A tyrosine on a helix, with a glutamate beside it and another a turn away, was the most distinctive residue of this site on a transcriptional regulator from Archaeoglobi. The binder was an antibody Fv. All structures and binding effects described here were computed, and none was measured.

Target sequence: MLLREELFTQSGNEKGKKVLKLLARSGVCEVLFKLETGPRKFSQLMFDVKINPGALSRHLKTLVELGAVSKNDLEMYELTEYGRELISILRQFFEVGDYSKLRIRTSYFE

Starting design: VH: QVQLQQSDAELVKPGASVKISCKASGYSFNPNEIHWVKQKPEQGLEWIGYILAAADFSKYNEKFKGKATLTADKSSSTAYMQLNSLTSEDSAVYFCKMNITGYWGQGTTLTVSS VL: DIVMTQSQKFMSTSLGNRVSVTCKASQNVDFRVAWFQQKPGQSPKTLIYSATYRASGVPDRFTGSGSGTDFTLTINNVQSEDLAEYFCQQYYRLPHTFGGGTKLEIK

Co-folded model of the target and the binder:
């Protein structure tokens, strides 16, 4: 149970909406998923994600500003712990889409 | 160069609270996570949690929930850890570190003595 | 919690030798292991991350290897300044956990 209900207030909801809007941009989730398998240089991401350099640069800048990605001392991009947690949530979200045929449940366990 | 400067050693009585600071220089504080680690003499290292100021987000090792509170001040590039209801078991050296793979602060020794 | 085990608490060697410090995870942690060096009276210093990548400024004689559950930090051509304690850490799953440490002594 959350100690604070502010996550579901208008203010908390707006922060979550900003993150969701970023993740919905074309190519952003793909960059995050590639980084899940290890650190990558800019050129490696561009090739692996098949994304033009302008878009990749903007995505990486925004992901770094959000704190989901950091640029390490070898000039490689890698996930932060926050970034890994975000991806874990995203994977569950996409898996729910695959379960759109889930059996109907009654919601109450007493 | 990246530097994390922690506040000075503290000597406090049981039941008190203390606030340890970790000031970053040479890096942008906002996009980086600050992790906190406890080390007792002749013992291993324990991960306490992290704070990401950019997202106003933190996570705690369950062992330290209620004991530790992590905050940050973007304008001063400083992270803070408050430890409450101190006991002798809280006597340790506390480190901050930048991200998982980055630099460590010099450590802050906390002594809780009656 | 994932337990990180460093079975050798103490190791002794001579200058110029090669030593290997081992670390075993209680379950798969992929490549998400870091190694730290802590000299007496000092804070830890990051040596290796992602199991095999050297941090900036770390000499080539430090190498990391392994994946899954078995990890090794190898120190080639041991120098006097390598007298320290070495810790592994997994960061695959919260809470992050550290090995108990291995103290390297030079006889």

Numbering is sequential along each chain rather than by an antibody scheme. At the start, heavy-chain CDRs H1 and H2 gathered around target Glu81, Tyr82 and Glu85, while the light chain reached target Arg84 and the stretch from Glu36 to Pro39.

## Candidate 1: two tyrosines

According to the prediction, heavy-chain Tyr50His with light-chain Tyr53Phe bound worse than the starting design. In CDR-H2, histidine still lay against target Glu81 but lost the tyrosine's packing on Tyr82 and hydrogen bond to Glu85. In CDR-L2, phenylalanine gave up target Pro39 and Met76. Either loss could have mattered.

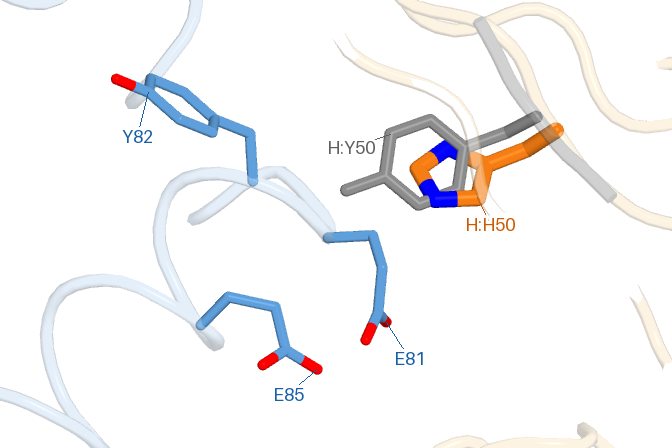
Heavy-chain Tyr50His, with the old side chain gray, the new one orange, and target Glu81, Tyr82 and Glu85 blue. Dashes in these pictures mark polar contacts in a single prediction; the discussion ignores those that don't recur across predictions.

## Candidate 2: a CDR-H2 lysine

Given heavy-chain Lys59Tyr, the candidate was expected to fall short of the running best. Lysine had rested against target Glu85, so removing its positive charge may have cost a favorable attraction. The variant could not be placed reliably, leaving the tyrosine's contacts unknown.

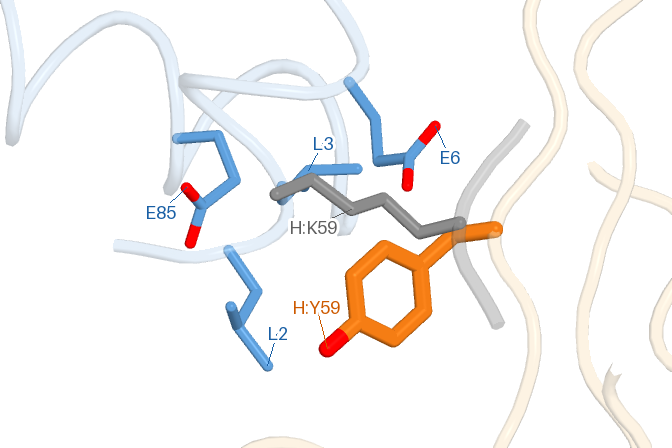
Heavy-chain Lys59Tyr with target Leu2, Leu3, Glu6 and Glu85.

## Candidate 3: light-chain charges

After light-chain Arg32Glu and His96Lys, the antibody likely bound far more loosely. Arg32 in CDR-L1 had hydrogen-bonded to the backbone of target Glu36 and leaned on Arg84, while His96 in CDR-L3 had hydrogen-bonded to target Glu81. Both new charges looked complementary on paper, but no trustworthy pose emerged. The original hydrogen bonds may have mattered more than charge matching.

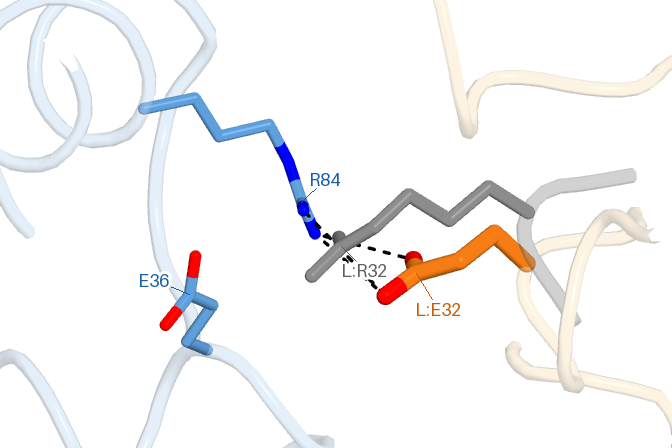
Light-chain Arg32Glu with target Glu36 and Arg84.

## Candidate 4: a hydroxyl and an amine

The computed effect of heavy-chain Phe57Tyr with light-chain Ser50Lys was negative for binding. The CDR-H2 ring stayed on target Tyr82 and added a hydrogen bond to Glu85. In CDR-L2, where serine had only grazed target Pro39, lysine reached Gly38 and bonded to the Thr37 backbone, while light-chain Phe31 lost its contact with that threonine. With more gained than lost, the contacts did not readily explain the result.

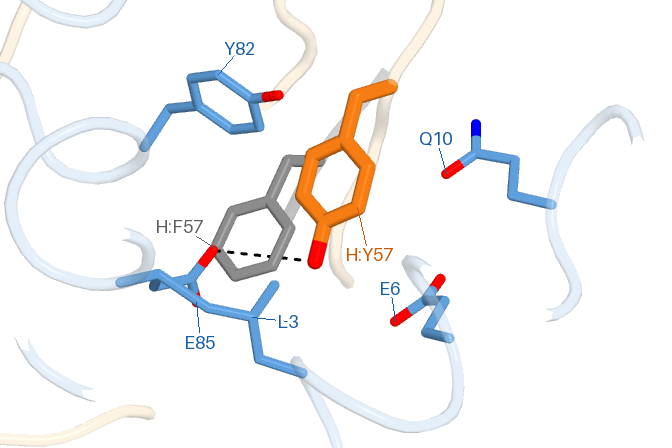
Heavy-chain Phe57Tyr with target residues including Tyr82 and Glu85.

## Candidate 5: polar heavy-chain positions

Heavy-chain Asn32Thr with Asp56Glu was predicted to bind about as well as the running best. In CDR-H1, threonine lost a faint contact with target Ser70. In CDR-H2, the longer glutamate formed a salt bridge with target Lys15, where aspartate had had no stable partner. Exposed salt bridges often add little, because water already satisfies both charges. The starting design remained the running best.

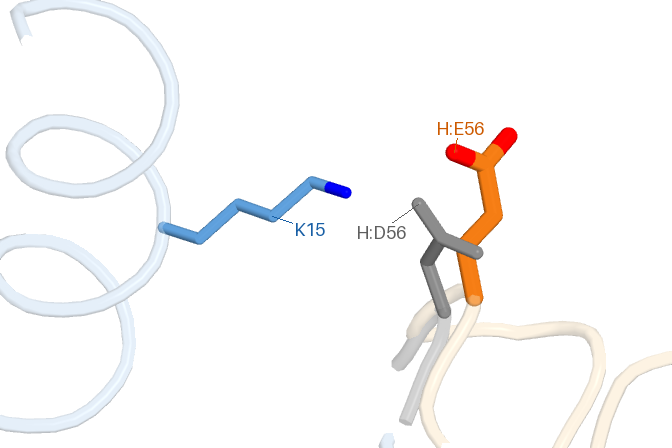
Heavy-chain Asp56Glu with target Lys15.

## Candidate 6: a CDR-H1 proline

With heavy-chain Pro31Thr, the candidate was expected to surpass the running best. Proline had touched target Val64, and threonine covered both Val64 and Glu65. Among other shifts, the backbone of heavy-chain Ala55 gained a hydrogen bond to target Lys15. Removing proline's rigid ring may have let the loop settle against the helix. The mutation was carried forward.

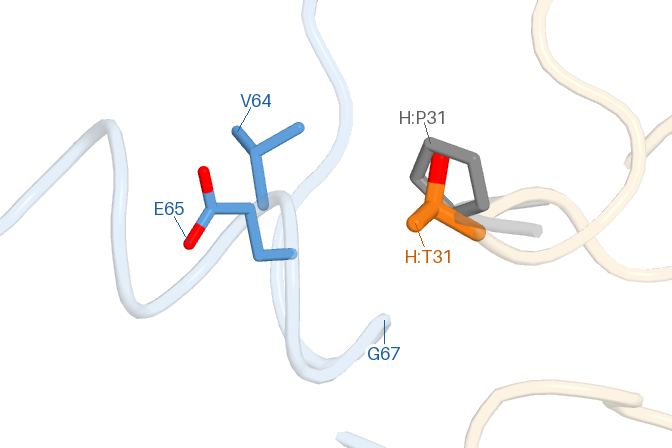
Heavy-chain Pro31Thr with target Val64, Glu65 and Gly67.

## Candidate 7: two glycines

After heavy-chain Ala55Gly and light-chain Ser56Gly, binding was likely much weaker. The CDR-H2 position lost its backbone bond to target Lys15 and its packing on Tyr82. The CDR-L2 position let go of target Asp73 and merely brushed Leu74. Glycine's flexibility may have loosened even the contacts made through the backbone, though neither mutation was tested alone.

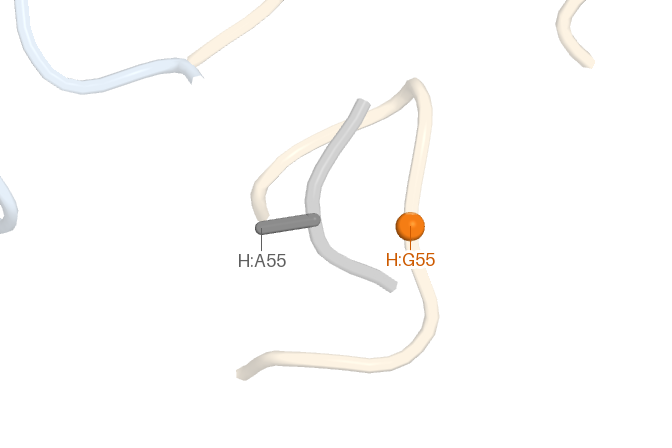
Heavy-chain Ala55Gly, with the old binder laid onto the new pose and no target residue near enough to draw.

## Candidate 8: light-chain aromatics

Light-chain Tyr53Gly with Tyr92Phe came out negative for computed binding. Removing the CDR-L2 ring ended its packing against target Pro39, Leu74 and Met76, a nonpolar patch suited to a broad side chain. In CDR-L3, phenylalanine lacked the backbone hydrogen bond that tyrosine had made to target Arg84. The two effects could not be separated.

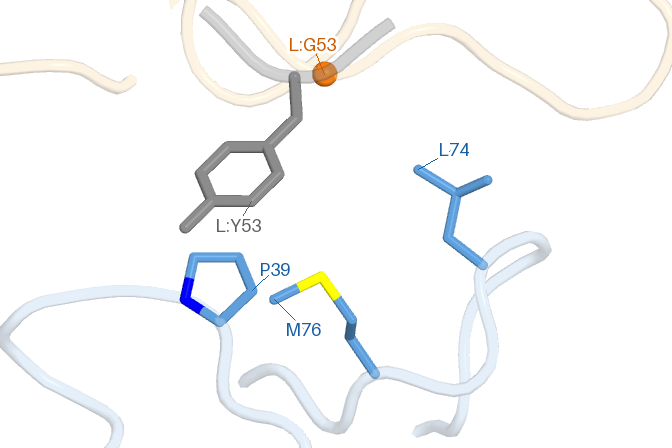
Light-chain Tyr53Gly with target Pro39, Leu74 and Met76.

## Candidate 9: a CDR-H2 leucine

According to the prediction, heavy-chain Leu52Met bound far worse than the running best. Leucine had fitted against target Gly67 and Tyr82, whereas methionine met Gly67 and Thr80, and the antibody shifted. Heavy-chain Glu33 lost its hydrogen bond to target Thr80, and heavy-chain Ala55 parted from target Lys15 and Tyr82. The longer side chain seemed to disturb its neighbors despite being similarly hydrophobic.

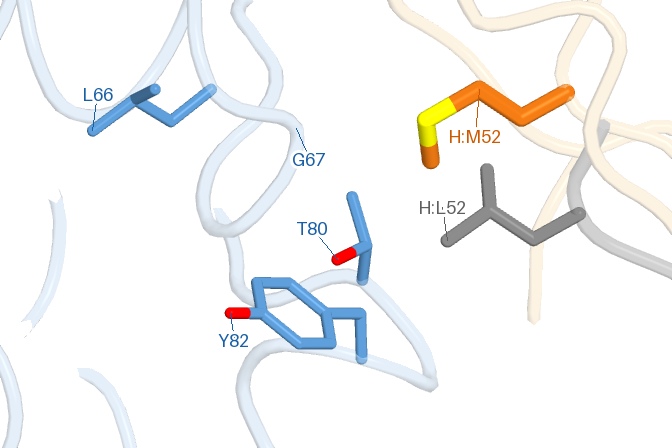
Heavy-chain Leu52Met with target Leu66, Gly67, Thr80 and Tyr82.

## Candidate 10: around target Arg84

Given light-chain Arg32Tyr and Tyr92Phe, binding was expected to fall below that of the running best. Tyrosine preserved the bond to the target Glu36 backbone and the packing on Arg84 while removing a like-charge pairing. Phenylalanine kept the backbone bond to target Arg84 this time. Only the contact of light-chain Tyr49 with target Leu74 disappeared, which offered little explanation.

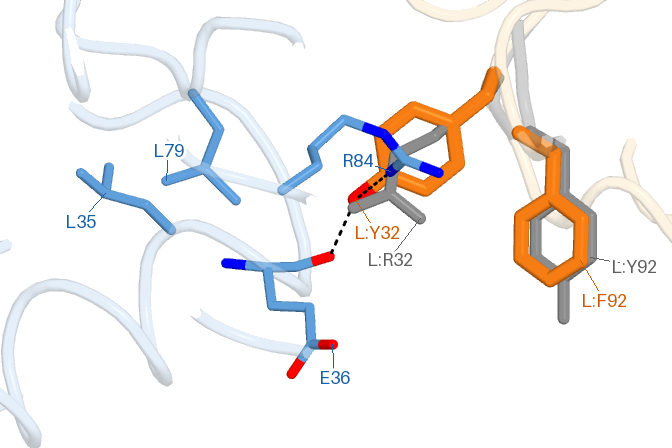
Light-chain Arg32Tyr and Tyr92Phe with target Leu35, Glu36, Leu79 and Arg84.

## Candidate 11: CDR-H1 and CDR-L1

After heavy-chain Glu33Arg and light-chain Phe31Asn, the antibody likely held the target far more weakly. Glutamate had hydrogen-bonded to target Thr80 and the backbone of Glu81 and Tyr82, and phenylalanine had covered target Thr37 and Gly38. Backbone amides at the start of a helix suit a carboxylate, so arginine was plausibly a poor substitute. However, the new pose was uncertain, and losing the ring may also have contributed.

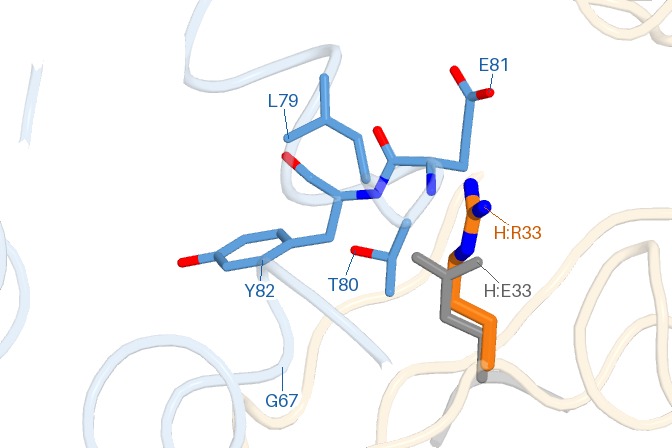
Heavy-chain Glu33Arg, laid onto the earlier design's pose, with target residues including Thr80, Glu81 and Tyr82.

## Candidate 12: adjacent CDR-L3 tyrosines

The computed outcome of light-chain Tyr91Ser with Tyr92Gly was positive for binding. Both positions bonded to target Arg84 through their backbones before and after, so those bonds did not require rings. Less bulk may have eased the loop's fit, although no new contact accounted for the gain. Both mutations were carried forward.

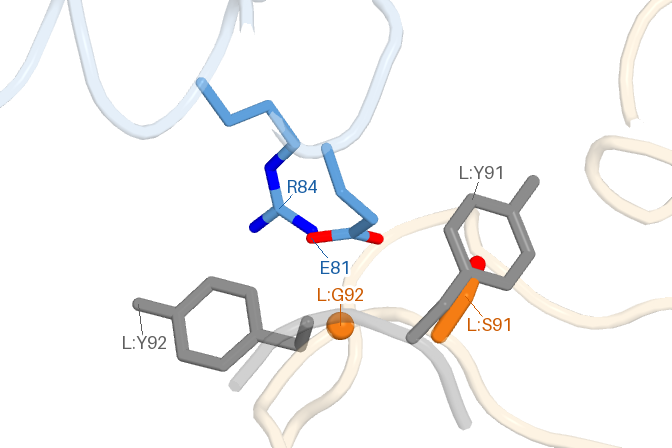
Light-chain Tyr91Ser and Tyr92Gly with target Glu81 and Arg84.

## Candidate 13: CDR-H3 and the framework

Heavy-chain Thr101Pro with light-chain Tyr49Phe was predicted to bind better than the running best. In CDR-H3, threonine had by then no lasting contact, and proline only skimmed the target. The framework phenylalanine gave up hydrogen bonds to target Asn72 and Asp73 and lay against Leu74 and Glu78.

Meanwhile, heavy-chain Asn99 and Tyr103 gained hydrogen bonds to target Ser70 and Asp73 respectively, and heavy-chain Ile100 settled on target Asn72. Proline may have shaped the loop, or the missing hydroxyl may have made room for it. Both mutations were kept.

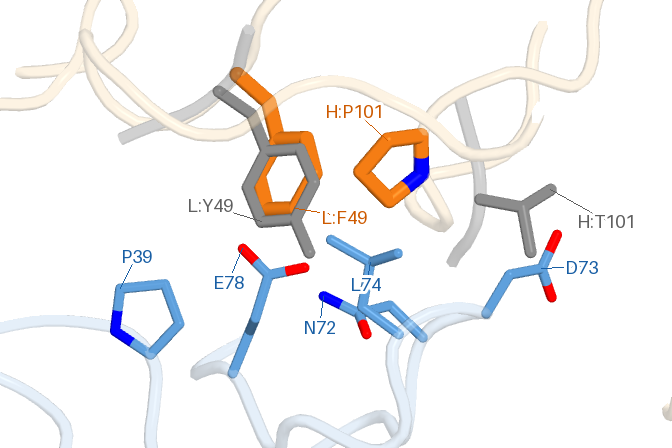
Light-chain Tyr49Phe and heavy-chain Thr101Pro with target residues including Asn72, Asp73, Leu74 and Glu78.

## Candidate 14: CDR-H1 and CDR-H2

Given heavy-chain Tyr27Val and Leu52Asn, the candidate was expected to roughly equal the running best. Valine lost only glancing contacts with target Lys71 through Asp73. Asparagine, close to leucine in size and branching, stayed on target Tyr82 and hydrogen-bonded to the Gly67 backbone. Set beside the methionine result, this suggested that shape mattered more here than hydrophobicity. Neither mutation was kept.

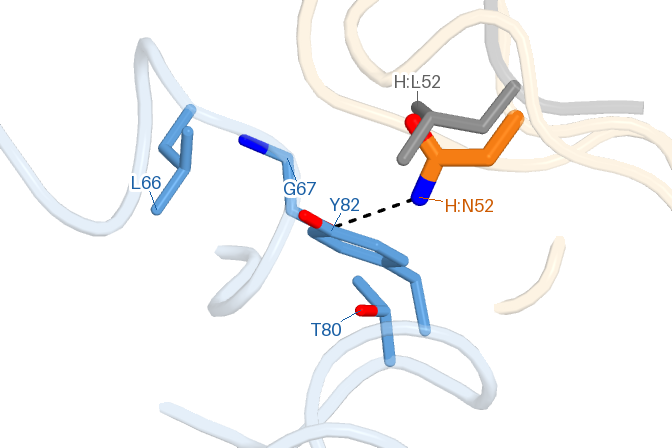
Heavy-chain Leu52Asn with target Leu66, Gly67, Thr80 and Tyr82.

## Candidate 15: a CDR-L3 reversion

After light-chain Ser91Tyr, the antibody likely bound as before. The backbone bond to target Arg84 persisted with either side chain. This pointed to light-chain Tyr92Gly as the likelier source of the gain in candidate 12, although the surrounding design had since changed. Serine stayed in the running best.

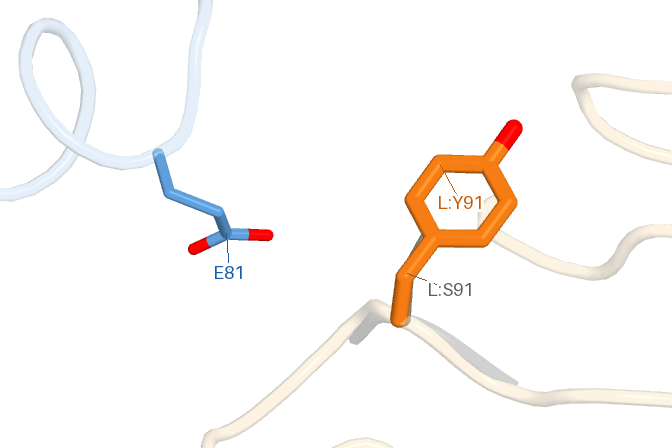
Light-chain Ser91Tyr with target Glu81.

## Candidate 16: a CDR-L2 ring

Computed binding was essentially flat for light-chain Tyr53His. Histidine retained the contact with target Met76 but lost Pro39, while light-chain Phe31 gained target Glu36. A smaller ring apparently sufficed, but the mutation was not adopted.

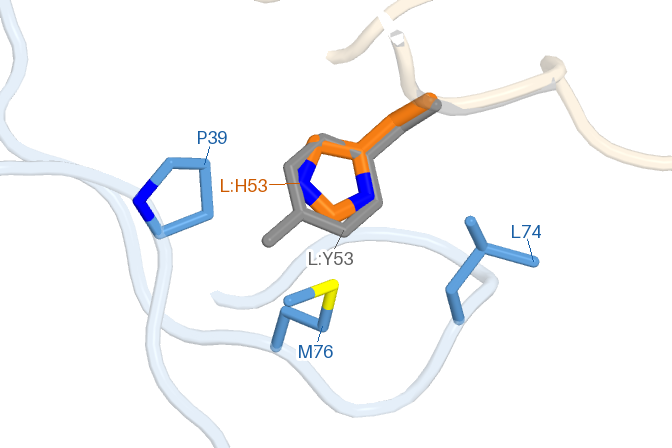
Light-chain Tyr53His with target Pro39, Leu74 and Met76.

## The final design

Candidate 13 was the overall best and was predicted to bind far better than the start, with a confidently modelled interface. It carried heavy-chain Pro31Thr and Thr101Pro, and light-chain Tyr49Phe, Tyr91Ser and Tyr92Gly.

Final sequence: VH: QVQLQQSDAELVKPGASVKISCKASGYSFNTNEIHWVKQKPEQGLEWIGYILAAADFSKYNEKFKGKATLTADKSSSTAYMQLNSLTSEDSAVYFCKMNIPGYWGQGTTLTVSS VL: DIVMTQSQKFMSTSLGNRVSVTCKASQNVDFRVAWFQQKPGQSPKTLIFSATYRASGVPDRFTGSGSGTDFTLTINNVQSEDLAEYFCQQSGRLPHTFGGGTKLEIK

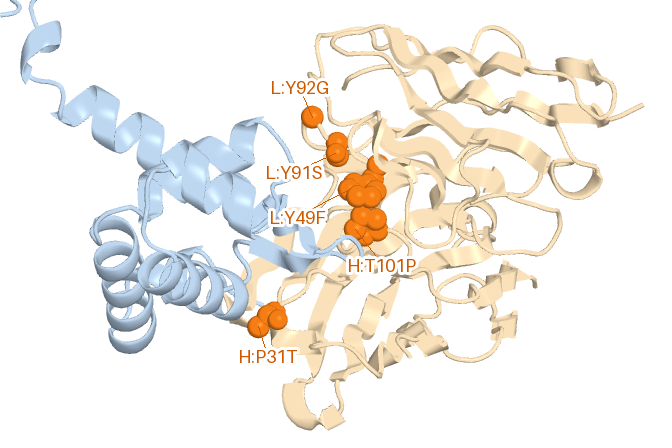
The whole final complex, with the target pale blue, the binder pale orange, and side chains that differ from the start as orange spheres.

## What the predictions favored

The predictions favored a close fit around target Thr80 through Glu85. On the heavy chain, that meant a carboxylate at 33 for the start of the helix, tyrosine at 50, a compact branched residue at 52, alanine at 55 and phenylalanine at 57 against target Tyr82, and lysine at 59 opposite target Glu85. On the light chain, it meant keeping Arg32 and His96 for their hydrogen bonds and meeting target Arg84 with the backbone of 91 and 92, probably best with glycine at 92.

Farther out, they favored heavy-chain Thr31 against target Val64 and Glu65, heavy-chain Pro101 paired with light-chain Phe49, and tyrosine or histidine at light-chain 53 against target Met76.

They disfavored methionine at heavy-chain 52 and tyrosine at heavy-chain 59. On the evidence of paired mutations only, they also argued against reversing the charge at heavy-chain 33 or light-chain 32, placing phenylalanine at light-chain 92, and using glycine where a side chain rested on the target. An extra hydrogen bond or salt bridge was no guarantee of tighter predicted binding.